# Designing a minibinder for a stress-response A/B barrel protein

The starting design was a 90-residue helical minibinder against a stress-response A/B barrel domain-containing protein. Every structure and outcome here was computed, and none was confirmed by experiment.

Target sequence: MHVHCVLVKLHDHTKIDVCRDLMKSMHGRIDDMIDLRVDVNNLDGGYSCDLSLTTTWPDLAAYQRYTTDPVHLEVRAHVLELMADAMTVDYFLDPLDAPAGER

Starting binder: GPSRDDSIDELARVLARLLREGGDDDAAREVAEIVREGREQGLSDQQIVARLARFLADRGTPASKAALEEFFTIIESGDFSDDVKFLDAL

Predicted starting complex, target first:
Amino acid sequence: MHVHCVLVKLHDHTKIDVCRDLMKSMHGRIDDMIDLRVDVNNLDGGYSCDLSLTTTWPDLAAYQRYTTDPVHLEVRAHVLELMADAMTVDYFLDPLDAPAGER
Amino acid sequence: GPSRDDSIDELARVLARLLREGGDDDAAREVAEIVREGREQGLSDQQIVARLARFLADRGTPASKAALEEFFTIIESGDFSDDVKFLDAL
């Protein structure tokens, strides 16, 4: 499996719930997506971001199709003006290492 | 700088052309207005670019959807500053 994880800082922290809801609106609308998580930061710190987006895919090719999927582009277009900064990490995950409830 | 301003002007011209070719002349005019008004308000390049993307997505016509695809292609491949290019992270 391929995992794409994005850490996002927003210009305006009062928009965290708006941003989370925009990102979560992709749930069930994108083919081949195994999992979608949007999680909000709960600790204040000089290195903290505001939220994370984590998407899980069968393989890299499925993730690459997502990057041009119309649903993703529509959501991305609405999130752009909220974002002050972002960082990414990409990795593969062995399905056998995943928690049983997330299979 | 002036090269970044030229890139946003070229982006807007490409999007407006696609919108006119797709029969959406009103959207093509609005693309030009978004850039002009954003500069008058002192918005950053990131803010102007984000407004363009949101406008195309909200418009919801076949022409605006095609323009939005080209928008992201141009952002990913163009000579934009780092404050615009991080928008590829999602």

The binder's third and fourth helices lay against a helical stretch of the target, covering the nonpolar L73, A77 and L80, with salt bridges to the target's R76 and E81. The fifth helix reached the target's M83 and the strand after it, and the binder's last residue, L90, tucked in among the target's V6, M23, R76, V79 and M83. Each mutant below was made from the running best and compared with it. Replacements always name binder positions.

1. A50F/L90R changed an alanine resting on the target's L80 and E81, along with the tucked-in terminal leucine. The predicted effect was to reduce binding sharply, and no reliable pose emerged. A bulky ring in a snug spot or a charge among nonpolar side chains could each have been responsible.

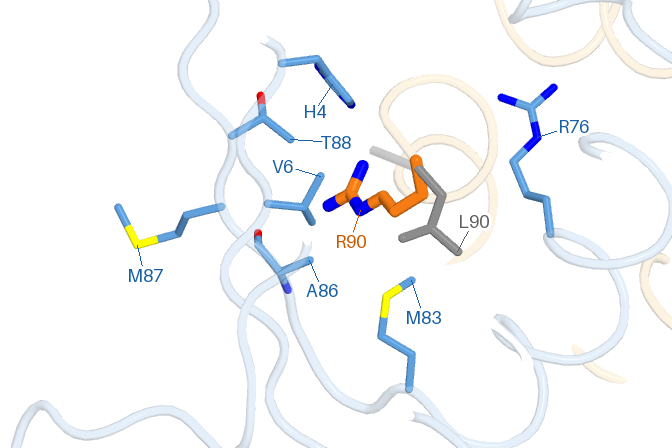
L90R near the target's V6, R76 and M83, with the old side chain gray, the new one orange and target residues blue. In every panel, a dashed line is a polar contact in that particular model; the text goes by what most predictions agree on, which may be fewer bonds.

2. Consider R54M/L68S. The arginine had lain on the target's H78 and paired with E81, while the leucine covered L73 and A77. Predicted affinity was greatly lowered, with no dependable placement of the binder. Losing a salt bridge and a nonpolar contact together may have been too much.

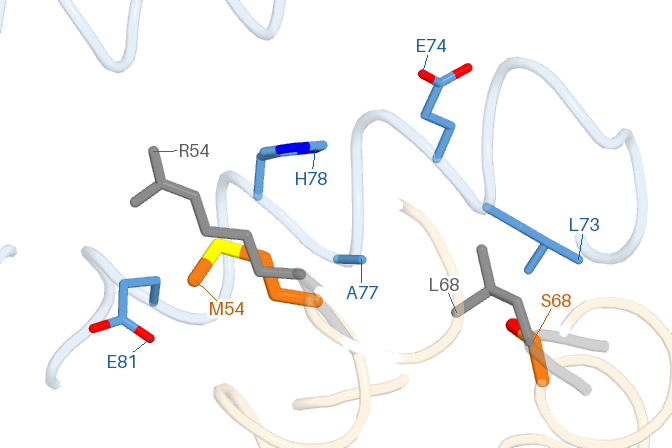
R54M/L68S beside the target's L73, A77, H78 and E81.

3. F72H replaced a ring that sat against the target's L73, R76 and L80. The predicted call was much weaker binding, and the complex could not be modelled with confidence. In this setting, the smaller, more polar histidine probably could not make up for the lost nonpolar packing.

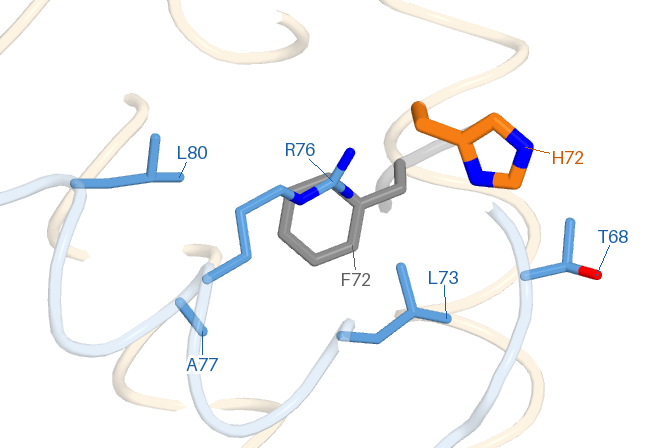
F72H with the target's L73, R76 and L80.

4. D88L/L90V altered an aspartate that only grazed the target's R76, and shortened the terminal leucine. This mutant was a keeper, predicted to bind better, and became the running best. L88 hydrogen-bonded to the target's R76 through its backbone, as the binder's L87 had before. V90 kept the target's M23 and M83 and a backbone bond to its H72. The tail may have settled more comfortably, although the binder's E76 lost its salt bridge and neither replacement could be credited alone.

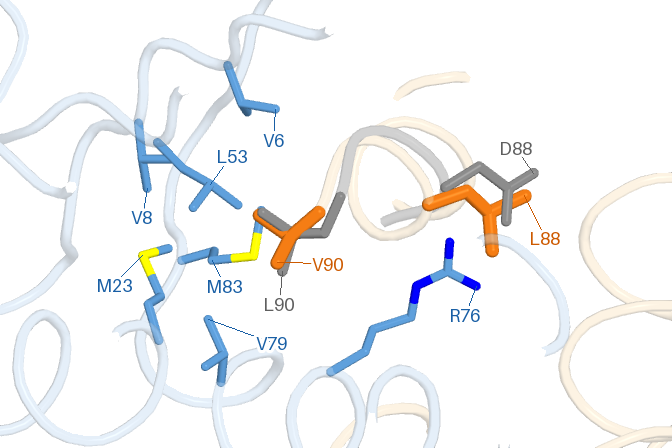
D88L/L90V among the target's M23, R76, V79 and M83.

5. L87M/L88I/A89K reworked the tail, where L87 touched the target's L80 and M83, and the backbones of L88 and A89 bonded to its R76 and H4. The computed outcome was strongly negative for binding. Both backbone bonds survived and K89 reached the target's T88, but M87 lost the target's M83 and V90 lost its M23. The tail had perhaps shifted out of its nonpolar seat.

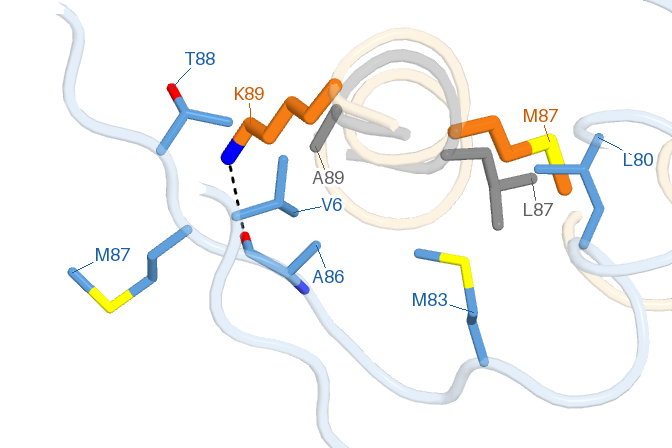
L87M and A89K near the target's L80, M83 and T88.

6. A57R/E69R/F86P replaced an alanine skimming the target's E74, A77 and H78, a glutamate on its L73, and a phenylalanine spanning M83 to A86. In the prediction, the change seemed to hurt badly. R57 formed hydrogen bonds and a salt bridge to the target's E81, and R69 still touched L73. However, P86 kept only the target's D85 and A86, and the binder's A50 came off L80. The new polar contacts apparently did not offset the disturbed packing.

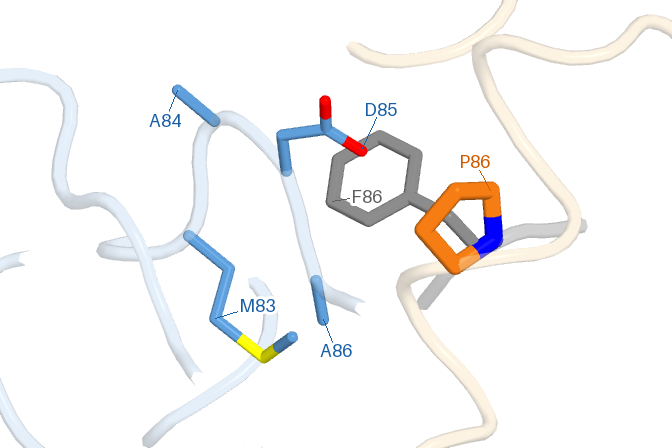
F86P beside the target's M83, A84, D85 and A86.

7. L87I swapped the leucine on the target's L80 and M83 for its isomer. It did essentially nothing to predicted binding and was not kept. I87 held on to L80 while giving up M83, suggesting that L80 was the more important partner.

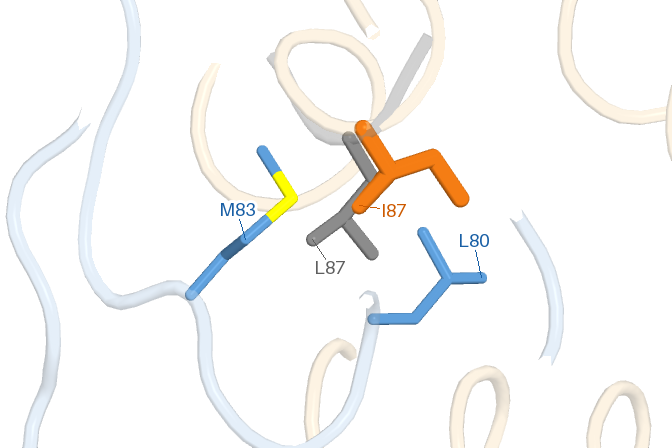
L87I with the target's L80 and M83.

8. Take A50I, at the alanine facing the target's L80 and E81. Modelled affinity fell steeply. Isoleucine touched the same residues, but the binder's Q46 lost its bonds to the target backbone and L87 lost M83. The extra bulk probably wedged the helices apart, which would also fit the earlier mutant containing A50F.

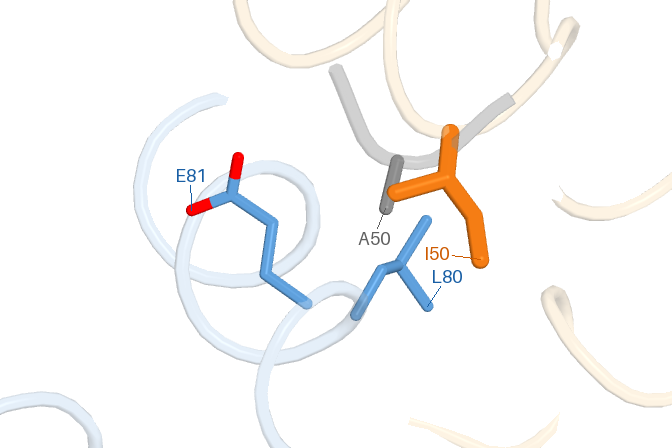
A50I against the target's L80 and E81.

9. L87K changed the leucine lying across the target's L80 and M83. The prediction called for a large loss of binding. Lysine touched the target's M83 and bonded to its backbone but left L80, and the binder's F86 slipped off M83. Read alongside L87I, this suggested that the position needed nonpolar contact with L80.

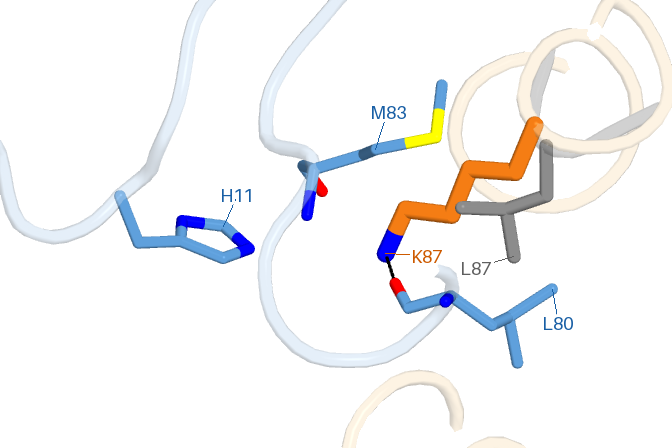
L87K near the target's H11, L80 and M83.

10. Q46M/L87M paired that same leucine with a glutamine bonded to the target's H11 and to the backbone of L80 and M83. This mutant was dropped, as it was predicted to bind worse. Both methionines touched only the target's L80. The lost hydrogen bonds may have mattered, but L87M was never tested alone, so the cause stayed uncertain.

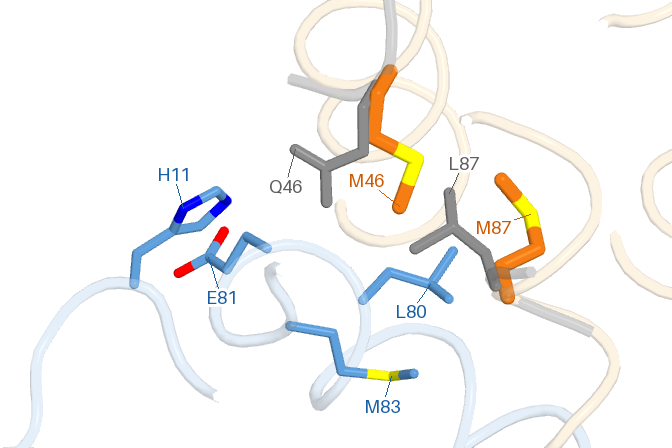
Q46M/L87M with the target's H11, L80 and M83.

11. E69L replaced the glutamate leaning on the target's L73. The computed result was positive for binding, making this the running best. Leucine kept L73 and added the target's T68, although the binder's Q46 lost its bond to the backbone of L80. A nonpolar side chain likely suited the leucine and the threonine's methyl group better than a carboxylate had.

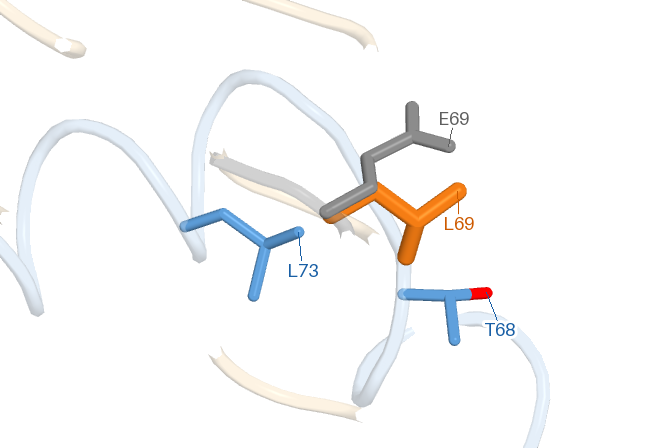
E69L beside the target's T68 and L73.

12. L69N/F72L/V90M changed that new leucine, the ring on the target's L73, R76 and L80, and the valine on its M23 and M83. The combination seemed to hurt predicted binding severely, leaving no trustworthy pose. Asparagine plausibly undid the previous gain, but any of the replacements could have contributed.

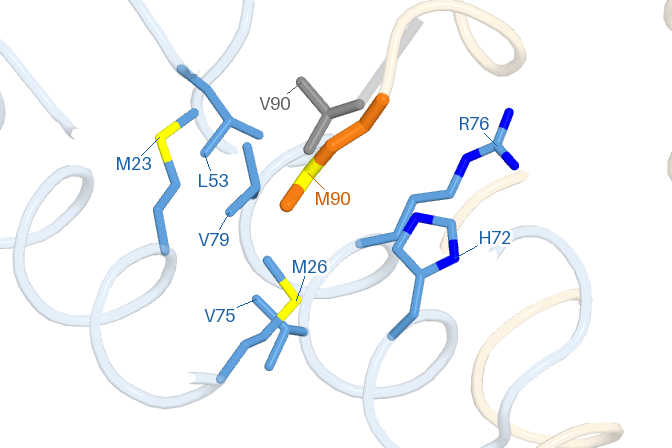
V90M near the target's M23, H72, R76 and V79.

13. L88R replaced a residue whose backbone bonded to the target's R76. Its predicted effect was to reduce binding. That bond remained, and the binder's E76 even regained its salt bridge, while L87 lost the target's M83. The contacts gave no clear explanation, though a positive charge near the target's arginine may have been unfavorable.

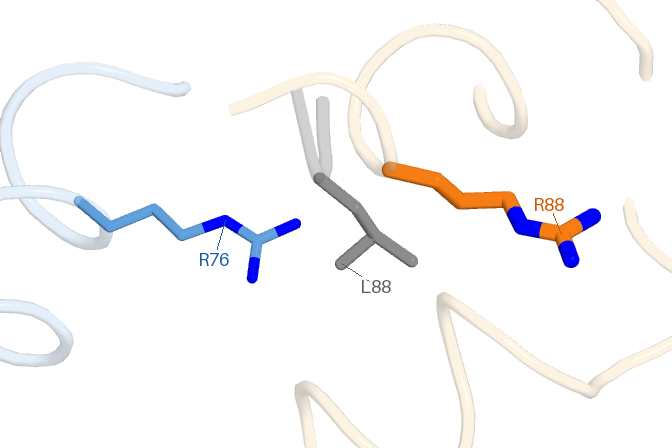
L88R next to the target's R76.

14. Consider R51K/F72H/F86V. R51 had no lasting target contact, F72 lay on the target's L73, R76 and L80, and F86 spanned its M83 to A86. Predicted affinity was raised, and this became the running best. K51 formed a salt bridge with the target's E81, while V86 kept only A86. The binder's H72 touched the target's T67, T68 and L73 and hydrogen-bonded to R76, and its neighbor F71 returned to L80. Since F72H alone had fared so poorly in the starting design, its effect probably depended on its surroundings, perhaps including L69. No replacement could be singled out for the gain.

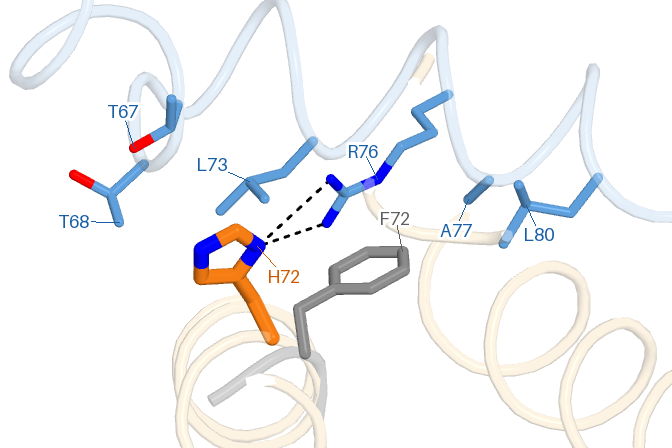
F72H among the target's T67, T68, L73 and R76.

15. I74L changed a fourth-helix residue with no persistent target contact. The predicted call was no real change in binding, and it was not carried forward. Leucine stayed clear of the target too, as might be expected of a conservative swap away from the interface.

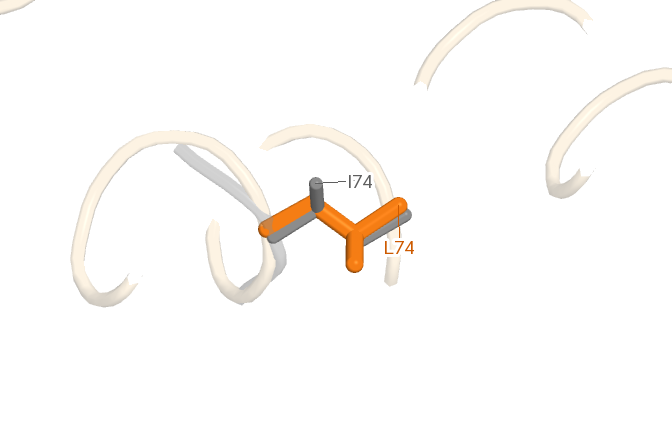
I74L, with no target residue close enough to be drawn.

16. A57N/L69H/L88A replaced the alanine skimming the target's E74, A77 and H78, the leucine on its T68 and L73, and the leucine whose backbone bonded to R76. This mutant was dropped, with much worse predicted binding. N57 pressed on the target's E74 and A77, H69 lost L73, and A88 kept the backbone bond. The binder's K51, A53 and D58 also lost their partners, hinting that the third helix had been displaced.

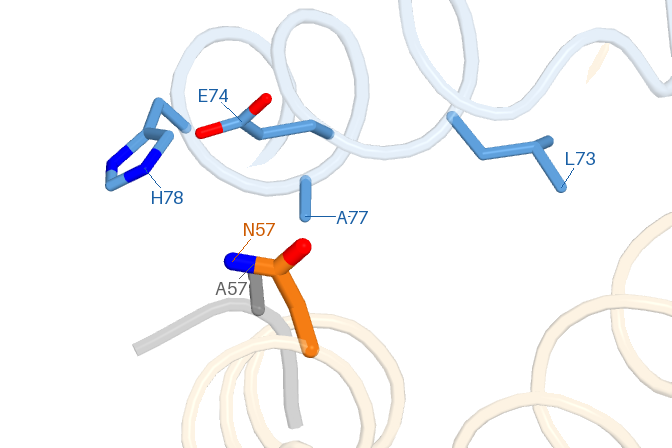
A57N near the target's E74, A77 and H78.

The overall best was mutant 14, which carried R51K/E69L/F72H/F86V/D88L/L90V. It had a confidently modelled interface and was predicted to bind far better than the starting design.

Final binder: GPSRDDSIDELARVLARLLREGGDDDAAREVAEIVREGREQGLSDQQIVAKLARFLADRGTPASKAALLEFHTIIESGDFSDDVKVLLAV

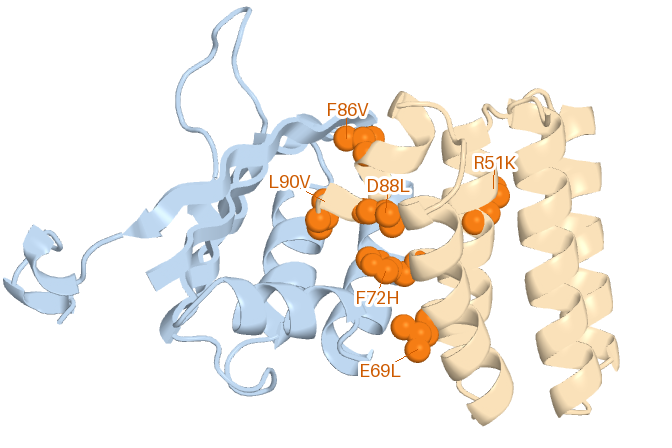
The final complex, with the target pale blue, the binder pale orange and the side chains that differ from the start as orange spheres.

For this target, the predictions favored nonpolar cover along its helix: binder L68 and L69 over L73, F71 over L80, and leucine or isoleucine at 87, also on L80. Small alanines at 50 and 53 let the third helix sit close. At the polar edge, the binder's K51 and R54 paired with the target's E81, and D58 bonded to H78. Histidine at binder position 72 could bond to the target's R76, but was favored only alongside other replacements. The tail held on through backbone bonds from 88, 89 and 90 to the target's R76, H4 and H72, with leucine at 88 and a compact valine at 90.

The clearest things to avoid, according to the predictions, were bulk at binder position 50, lysine at 87 and arginine at 88. Larger residues at 57, polar ones at 68 or 69, and long ones at 90 also looked unfavorable, though those replacements were tried only in combinations.